# Nanobody mutations against coiled-coil domain-containing protein 167

The target was coiled-coil domain-containing protein 167 from Panpulmonata.

Target sequence: MKTIVTESKSITWIQYFCVQIEDLEKSVAKCEERLDVIERLQRLTMMTHEERSELKQEKKLLEQTLVDNRKQLKSLRWENGKSMIISVMILGVLYAGWMMYS

Starting nanobody, numbered sequentially along the chain: EVQLVESGGGVVQPGGSLRLSCVASRIDFHYDLMAWYRQTPGNQRDWLATISSRGNPNYADSVKGRFTVSRDNAKNTVYLQMNSLRPEDTALYYCRDFYYNYWGQGTLVTVSS

Predicted structure:
Amino acid sequence: MKTIVTESKSITWIQYFCVQIEDLEKSVAKCEERLDVIERLQRLTMMTHEERSELKQEKKLLEQTLVDNRKQLKSLRWENGKSMIISVMILGVLYAGWMMYS
Amino acid sequence: EVQLVESGGGVVQPGGSLRLSCVASRIDFHYDLMAWYRQTPGNQRDWLATISSRGNPNYADSVKGRFTVSRDNAKNTVYLQMNSLRPEDTALYYCRDFYYNYWGQGTLVTVSS
Repeated sequence: MKTIVTESKSITWIQYFCVQIEDLEKSVAKCEERLDVIERLQRLTMMTHEERSELKQEKKLLEQTLVDNRKQLKSLRWENGKSMIISVMILGVLYAGWMMYS
Repeated sequence: EVQLVESGGGVVQPGGSLRLSCVASRIDFHYDLMAWYRQTPGNQRDWLATISSRGNPNYADSVKGRFTVSRDNAKNTVYLQMNSLRPEDTALYYCRDFYYNYWGQGTLVTVSS
């Protein structure tokens, strides 16, 4: 009973980090897509001065957001990686125990 | 169709406060980058604030300390709390979605005695 509850709580934490990582990866991908569109638009010569100024500001805001999102993503991946390492260690101990008793 | 609907605009006295809301429909709001802009007639739209999907705000220097942006992902809503309002803050206020590049219709804020 305790072992099953403990594993269920561990699975919940792993699922939590995976959902957070997935959401942040989507945010990074969309941010990169928008930046690509802006860079293509900046090559057009038919833009007014006001339109170019707006695109410059938008690009700056998206670049700041991208940096922040990538930083958070690295942190979340590190935490998820620690959880996976712990799980592999537990399975290794159980396997070694099986080998000793067989 | 994606829509952004601003509300909460009105007439307020100088020094007063007002809270704007922007409700987003039919987008993946929880990972989107949202922003507030304002515009006076004959001028380009001014960026005021952004709020990331994680709730991290950035502000323009002109409004830092007076305006606060927040979001409620459960309600698909972005808020702009405006304090210490001045007559110069009179404008049409817009909500914007950066990733899909949608704009709302705007809500009018008038600051006068």

Nothing was measured in the laboratory; all structures and effects on binding are a model's predictions.

## D28P and H30G

The CDR1 mutant D28P/H30G scored below the starting design, the initial reference, and could not be placed reliably on the target. Binder Asp28 had made no stable contact, whereas His30 had hydrogen-bonded to target Asp23 and rested against it. Glycine has no side chain to do either, which may have mattered.

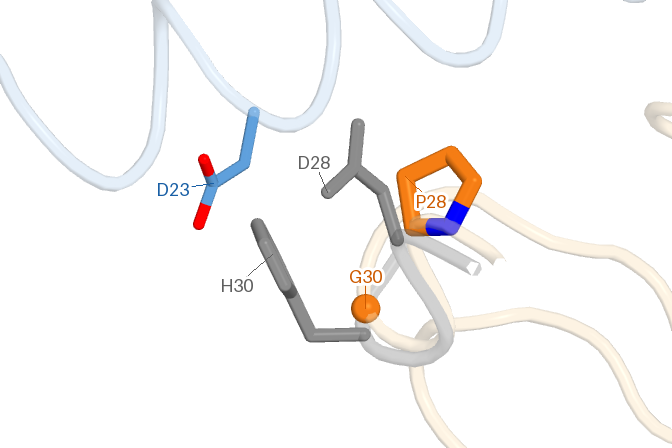
H30G and D28P overlaid on the reference pose near Asp23, with old side chains gray, new ones orange and target residues blue. Dashes in these pictures mark polar contacts in a single prediction; a bond that most other predictions lack is treated as absent in the text.

## T50V, F98D, Y99R and Y100W

Combining T50V, F98D, Y99R and Y100W gave a poorer predicted binder with no dependable pose. The binder's Thr50 had met target Leu61, and its aromatic CDR3 residues had covered target Ser27, Lys30, Cys31, Glu58, Leu61 and Leu62. Aspartate at 98 would bring negative charge toward that glutamate and the leucines, one plausible cost.

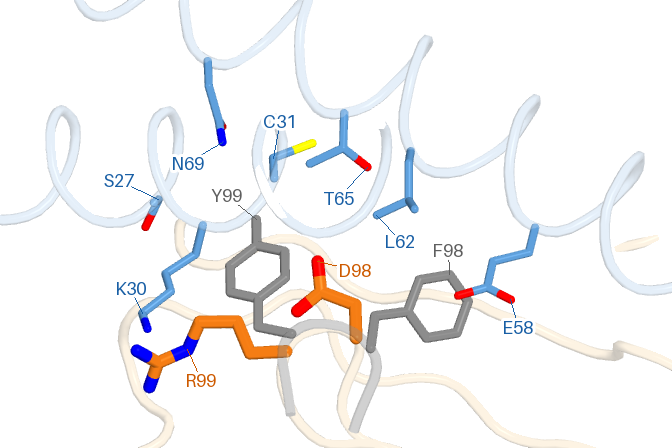
Y99R and F98D overlaid on the reference pose near target Ser27, Lys30, Glu58 and Leu62.

## H30L and L33F

With H30L and L33F, the modelled interaction got weaker and the binder's position became uncertain. Leucine could not reproduce the hydrogen bond from binder His30 to target Asp23. Phenylalanine may also have been too bulky where binder Leu33 had lain against target Thr65.

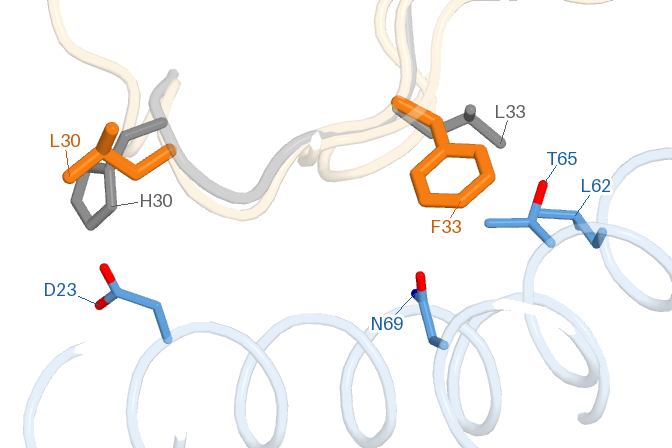
L33F and H30L overlaid on the reference pose near target Asp23 and Thr65.

## F98V and Y99L

The F98V/Y99L mutant was expected to be a weaker binder, and its docking was unresolved. Binder Phe98 had leaned on target Glu58, Leu61 and Leu62, while Tyr99 had covered target Lys30 and Cys31 and hydrogen-bonded to the Ser27 backbone. The replacements stayed hydrophobic but lacked the rings and the hydroxyl.

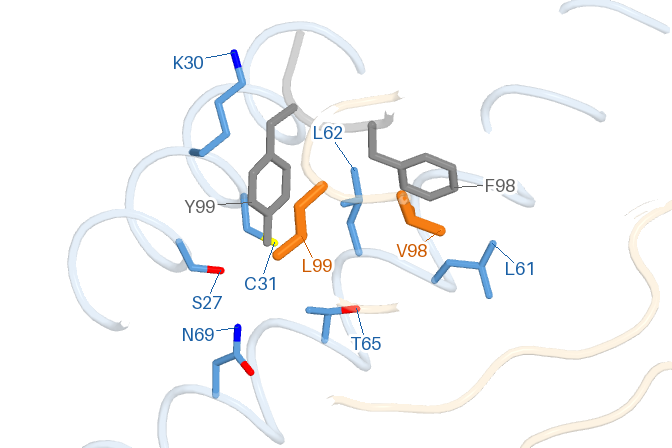
Y99L and F98V beside target Ser27, Cys31, Leu61 and Leu62.

## H30Y and S53T

H30Y together with S53T scored below the reference, without a trustworthy pose. In CDR2, binder Ser53 had only grazed target Ser27, so there was little contact to lose. The longer tyrosine may have fitted target Asp23 less well than histidine, although neither mutation was tested alone.

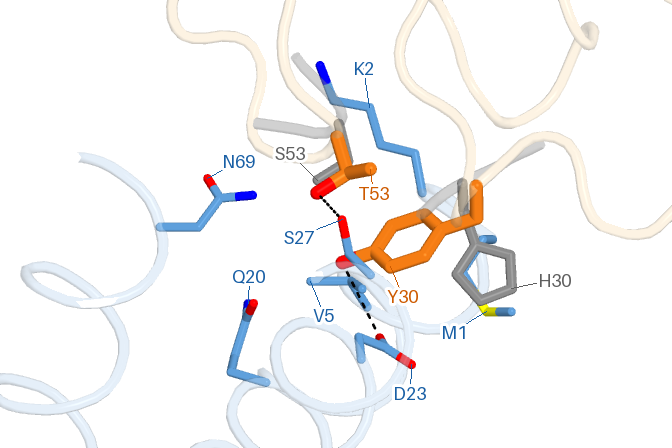
H30Y and S53T near target Gln20, Asp23 and Ser27.

## Y31N and L33Q

Y31N and L33Q made a poorer predicted binder that the model could not seat with confidence. Binder Tyr31 had lain against target Lys26 and Ser27, with a backbone hydrogen bond to the latter, and Leu33 against target Thr65. Polar amides probably substituted badly for these packing surfaces.

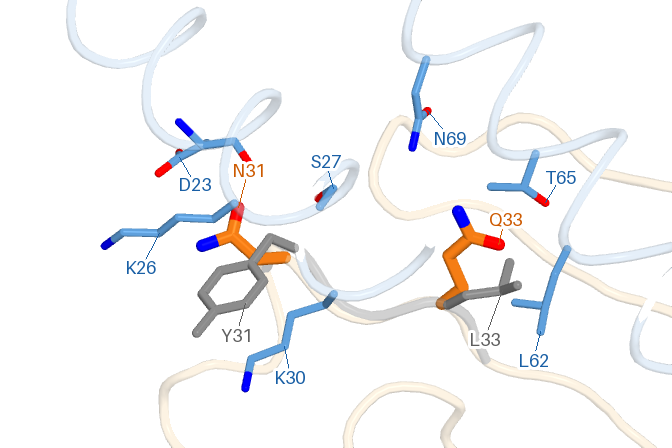
Y31N and L33Q overlaid on the reference pose near target Lys26, Ser27 and Thr65.

## H30S, L33I, Y99L and N101D

The modelled interaction weakened with H30S, L33I, Y99L and N101D, leaving no clear arrangement. Aspartate at binder position 101 might have complemented target Arg34, which Asn101 had touched. However, the mutant also gave up the side chains that had hydrogen-bonded to target Asp23 and the Ser27 backbone, so any benefit could have been masked.

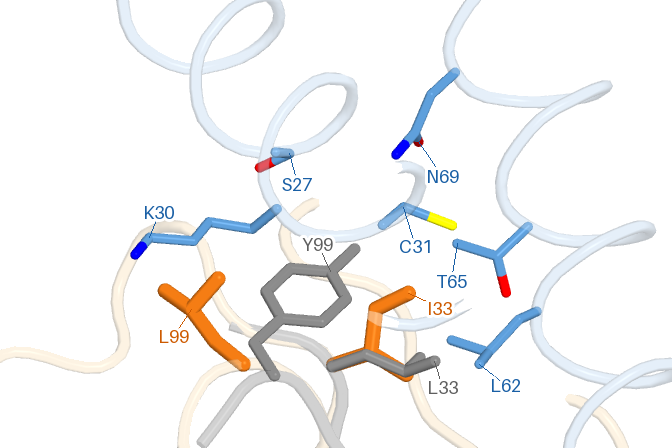
Y99L and L33I overlaid on the reference pose near target Ser27, Cys31 and Thr65.

## N58T and Y99N

The N58T/Y99N mutant scored below the reference, and its pose was unreliable. Binder Asn58 in CDR2 had merely brushed target Gln64. The larger change was at 99, where asparagine probably could not reproduce tyrosine's fit against target Ser27, Lys30 and Cys31.

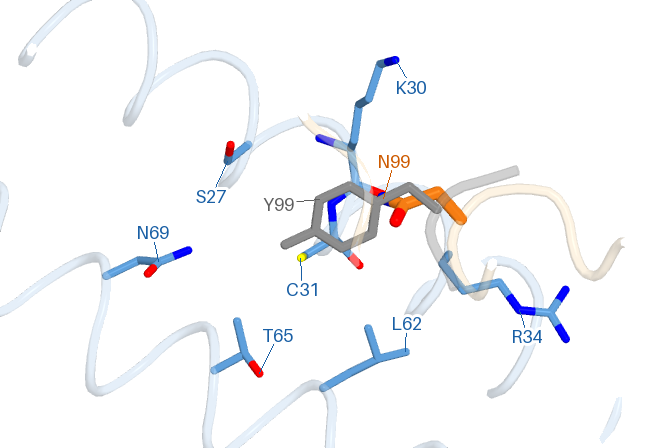
Y99N near target Ser27, Lys30 and Cys31.

## H30K, L33P, F98L and Y99A

H30K, L33P, F98L and Y99A produced a better predicted binder, which became the reference. Binder Pro33 kept the contact with target Thr65 and added Cys31. Elsewhere, binder Asp32 gained a salt bridge, and Tyr100 a hydrogen bond, to the target's Lys30.

Other contacts thinned. The binder's new Lys30 only skimmed target Asp23, and Ala99 hardly reached target Lys30 and Arg34. Binder Leu98 retained just target Leu61, which Thr50 no longer met. Smaller CDR3 side chains and a rigid proline may have let the loops settle differently. Evidently His30, Phe98 and Tyr99 were all replaceable in this combination.

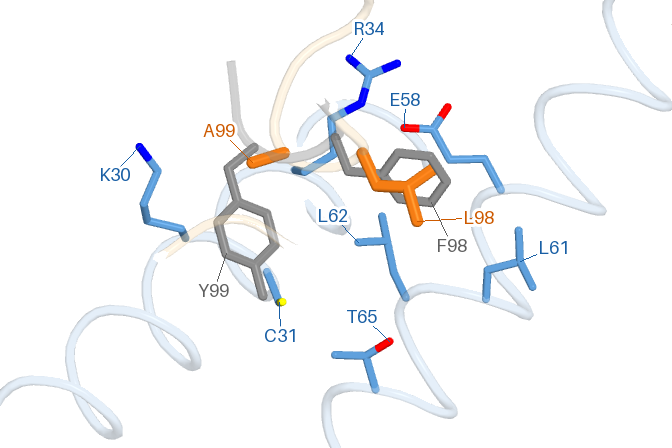
Y99A and F98L near target Lys30, Arg34 and Leu61.

## D28P and D32N

Adding D28P and D32N gave a mutant expected to be a much stronger binder, and both mutations were carried forward. The pose shifted. Binder Pro28 nestled against target Asp23 and Ser27, where aspartate had made no lasting contact. Binder Asn32 traded the salt bridge with target Lys30 for a hydrogen bond to Ser27.

The binder's Lys30 and Tyr31 both gained hydrogen bonds to target Gln20. Tyr31 also met target Leu24, while losing a hydrogen bond to Asp23 and contact with Lys26, and binder Pro33 left target Cys31. Removing negative charge may have helped CDR1 approach the acidic target Asp23. D28P had scored below the start when paired with H30G, so its value may depend on its neighbours.

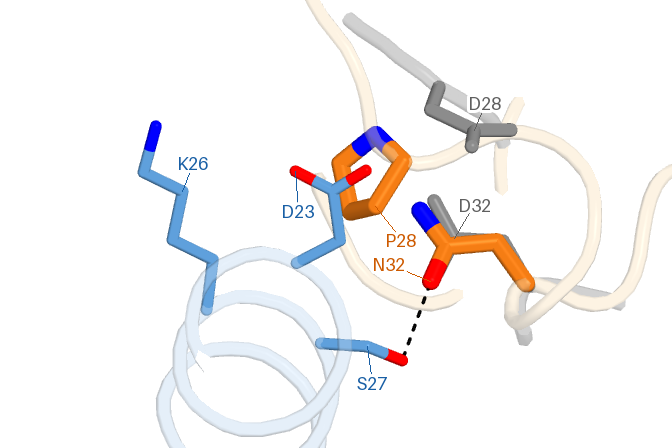
D28P and D32N near target Asp23, Lys26 and Ser27, with the old binder overlaid on the new pose.

## R54K, R96Y, L98R and N101G

The mutant carrying R54K, R96Y, L98R and N101G scored far below the new reference and had no convincing pose. Binder Arg54 and Arg96 had formed salt bridges with target Asp68 and Glu58, respectively. Tyrosine cannot form such a bridge, and glycine removed the side chain beside target Arg34. Arginine at 98, where leucine had touched target Glu58, apparently did not compensate.

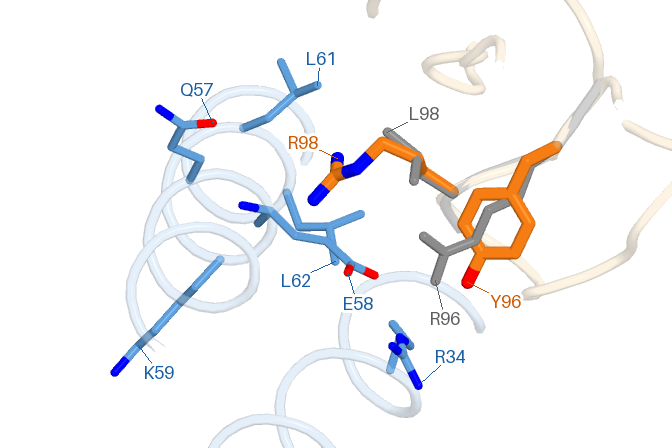
L98R and R96Y overlaid on the reference pose near target Arg34, Glu58 and Leu61.

## Y31H and Y100R

Y31H with Y100R made the modelled interaction much weaker and the placement doubtful. Binder Tyr31 had hydrogen-bonded to target Gln20 and lain across Asp23 and Leu24, a span histidine may be too short to cover. Arginine at 100 would put positive charge where tyrosine had rested on target Lys30.

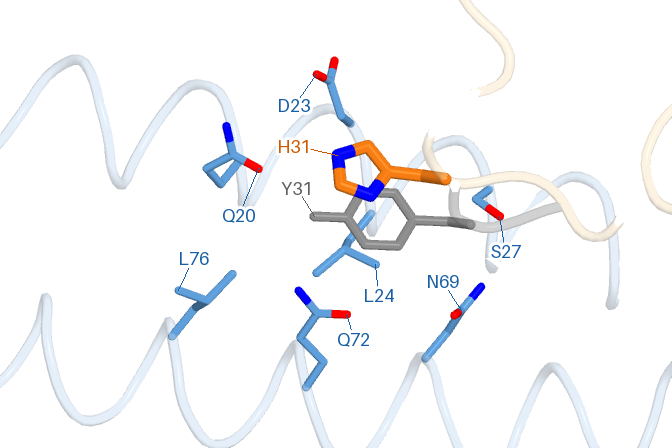
Y31H near target Gln20, Asp23 and Leu24.

## Y31R and R54M

Y31R and R54M yielded a far poorer predicted binder. Binder Arg31 preserved tyrosine's contacts, including the backbone hydrogen bonds to target Ser27 and Asn69, and added a hydrogen bond to Gln72. Neutral Met54, however, lost the salt bridge and scarcely reached target Asp68. That loss was the more visible explanation, though arginine at 31 could have had a cost of its own.

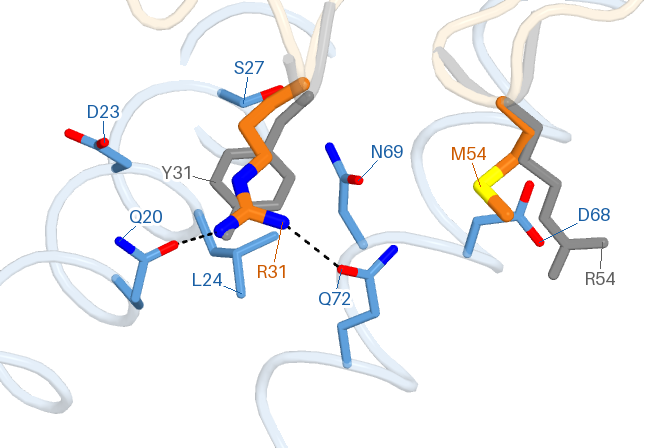
Y31R and R54M near target Gln20, Asp68 and Gln72.

## Y31F, P33D, S53R and R54K

With Y31F, P33D, S53R and R54K, the design was expected to be a much weaker binder, and no pose was well supported. Phenylalanine lacked the hydroxyl that binder Tyr31 had offered target Gln20, and aspartate put charge where Pro33 had met target Leu61 and Thr65. In CDR2, a bulky arginine replaced the lightly engaged Ser53, and lysine may have paired less well with target Asp68.

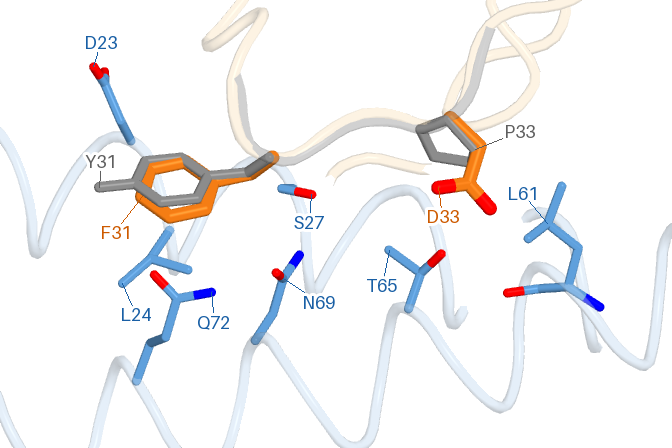
Y31F and P33D overlaid on the reference pose near target Leu24, Leu61 and Thr65.

## K30R, Y31N, R96K and N101R

K30R, Y31N, R96K and N101R together scored far below the reference, with the docking left uncertain. The swaps at binder positions 30 and 96 kept their charge but changed the groups facing target Gln20 and Glu58. Asparagine at 31 removed the ring beside target Leu24, and arginine at 101 risked repelling target Arg34.

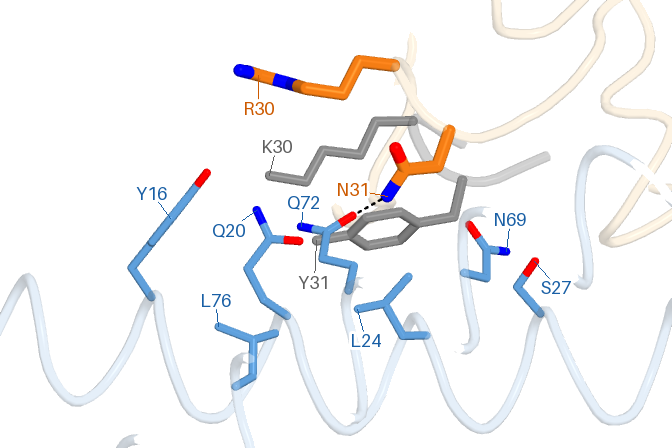
Y31N and K30R near target Gln20, Leu24 and Ser27.

## P28Q and Y31W

The P28Q/Y31W mutant was a poorer predicted binder. Binder Gln28 exchanged proline's packing for hydrogen bonds to target Gln20 and Asp23. Trp31 still covered target Asp23 and Leu24, reached Gln72 and kept its backbone bond to Asn69, but lost the hydrogen bonds to Gln20 and Ser27. The new polar contacts apparently did not repay these losses.

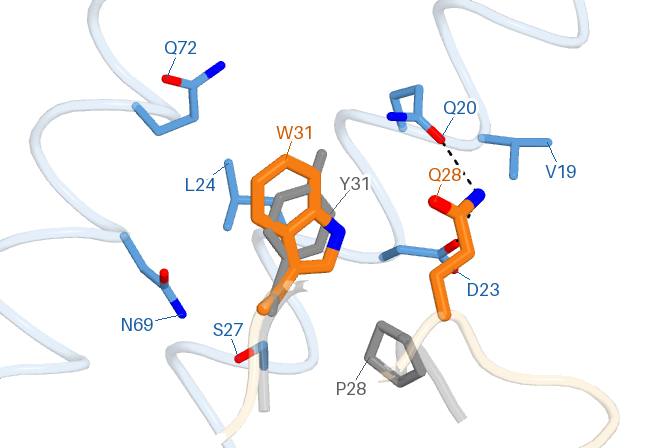
Y31W and P28Q near target Gln20, Asp23, Leu24 and Gln72.

## K30H, S52Q, R96L and L98I

The modelled interaction became far weaker with K30H, S52Q, R96L and L98I. Binder Gln52 firmed up serine's faint contact with target Leu61 and hydrogen-bonded to Gln64. Binder Ile98 added target Leu62, and Ala99 settled against target Lys30 and Cys31.

Against these gains, binder His30 lost the hydrogen bond to target Gln20, and Leu96 made no stable contact. Removing Arg96 relieved its closeness to the like-charged target Arg34 but sacrificed the Glu58 salt bridge. The lost polar links probably outweighed the added packing.

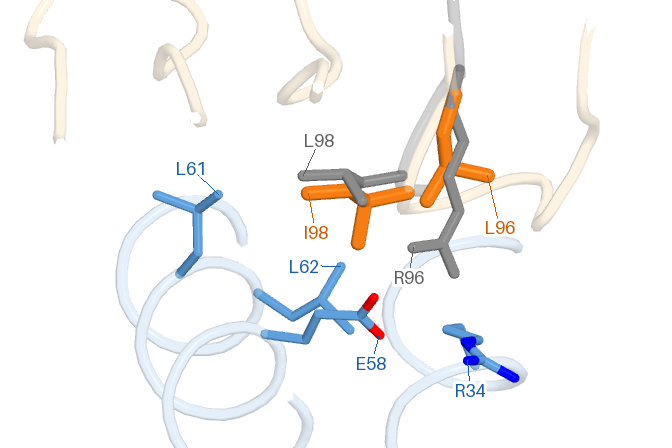
L98I and R96L near target Arg34, Glu58 and Leu62.

## P28T, K30H, P33L and A99Y

P28T, K30H, P33L and A99Y gave a much poorer predicted binder whose position was unresolved. The mutant lost both CDR1 prolines and the lysine that had hydrogen-bonded to target Gln20. Binder His30, Leu33 and Tyr99 had all made contacts in the starting design, but may not have suited the shifted pose.

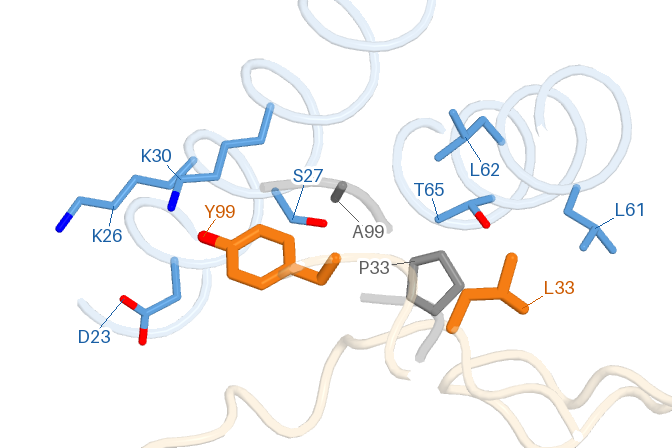
A99Y and P33L near target Lys30, Leu61 and Thr65.

## The final design

The best design carried D28P, H30K, D32N, L33P, F98L and Y99A. It scored far above the start, and its predicted interface was moderately confident.

Final sequence: EVQLVESGGGVVQPGGSLRLSCVASRIPFKYNPMAWYRQTPGNQRDWLATISSRGNPNYADSVKGRFTVSRDNAKNTVYLQMNSLRPEDTALYYCRDLAYNYWGQGTLVTVSS

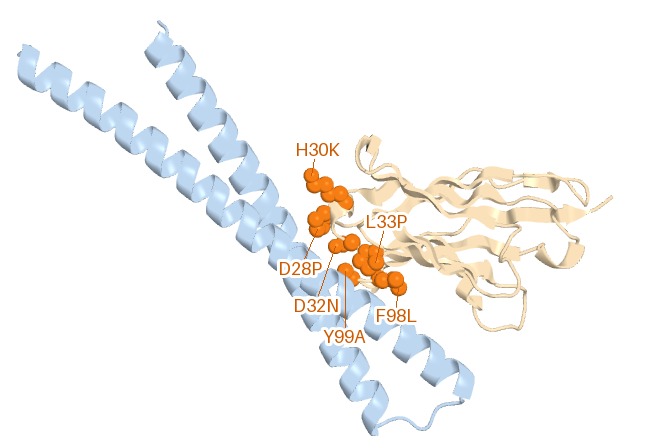
The final complex, with the target pale blue, the binder pale orange and side chains that differ from the start as orange spheres.

## What this target wants from a binder

The predictions favored a CDR1 fitted closely to the target's helices. Binder Pro28 lay against target Asp23 and Ser27, and Pro33 against Leu61 and Thr65. Between them, binder Lys30 and Tyr31 hydrogen-bonded to target Gln20, and neutral Asn32 to Ser27. Tyrosine at 31 also combined packing on target Leu24 with backbone bonds to Ser27 and Asn69, and every mutant replacing it scored below its reference.

Beyond CDR1, the model favored arginines at binder positions 54 and 96, paired with target Asp68 and Glu58. The best design had leucine at 98 and a small alanine at 99, with binder Thr50, Tyr100 and Asn101 resting on target Leu61, Lys30 and Arg34, respectively.

The predictions argued against acidic residues in the CDR1 stretch facing target Asp23 and Ser27, against extra positive charge near target Lys30 and Arg34, and against trading the salt bridges or Gln20 hydrogen bonds for contacts elsewhere. Because every mutant combined several mutations, these preferences remain inferences about individual positions.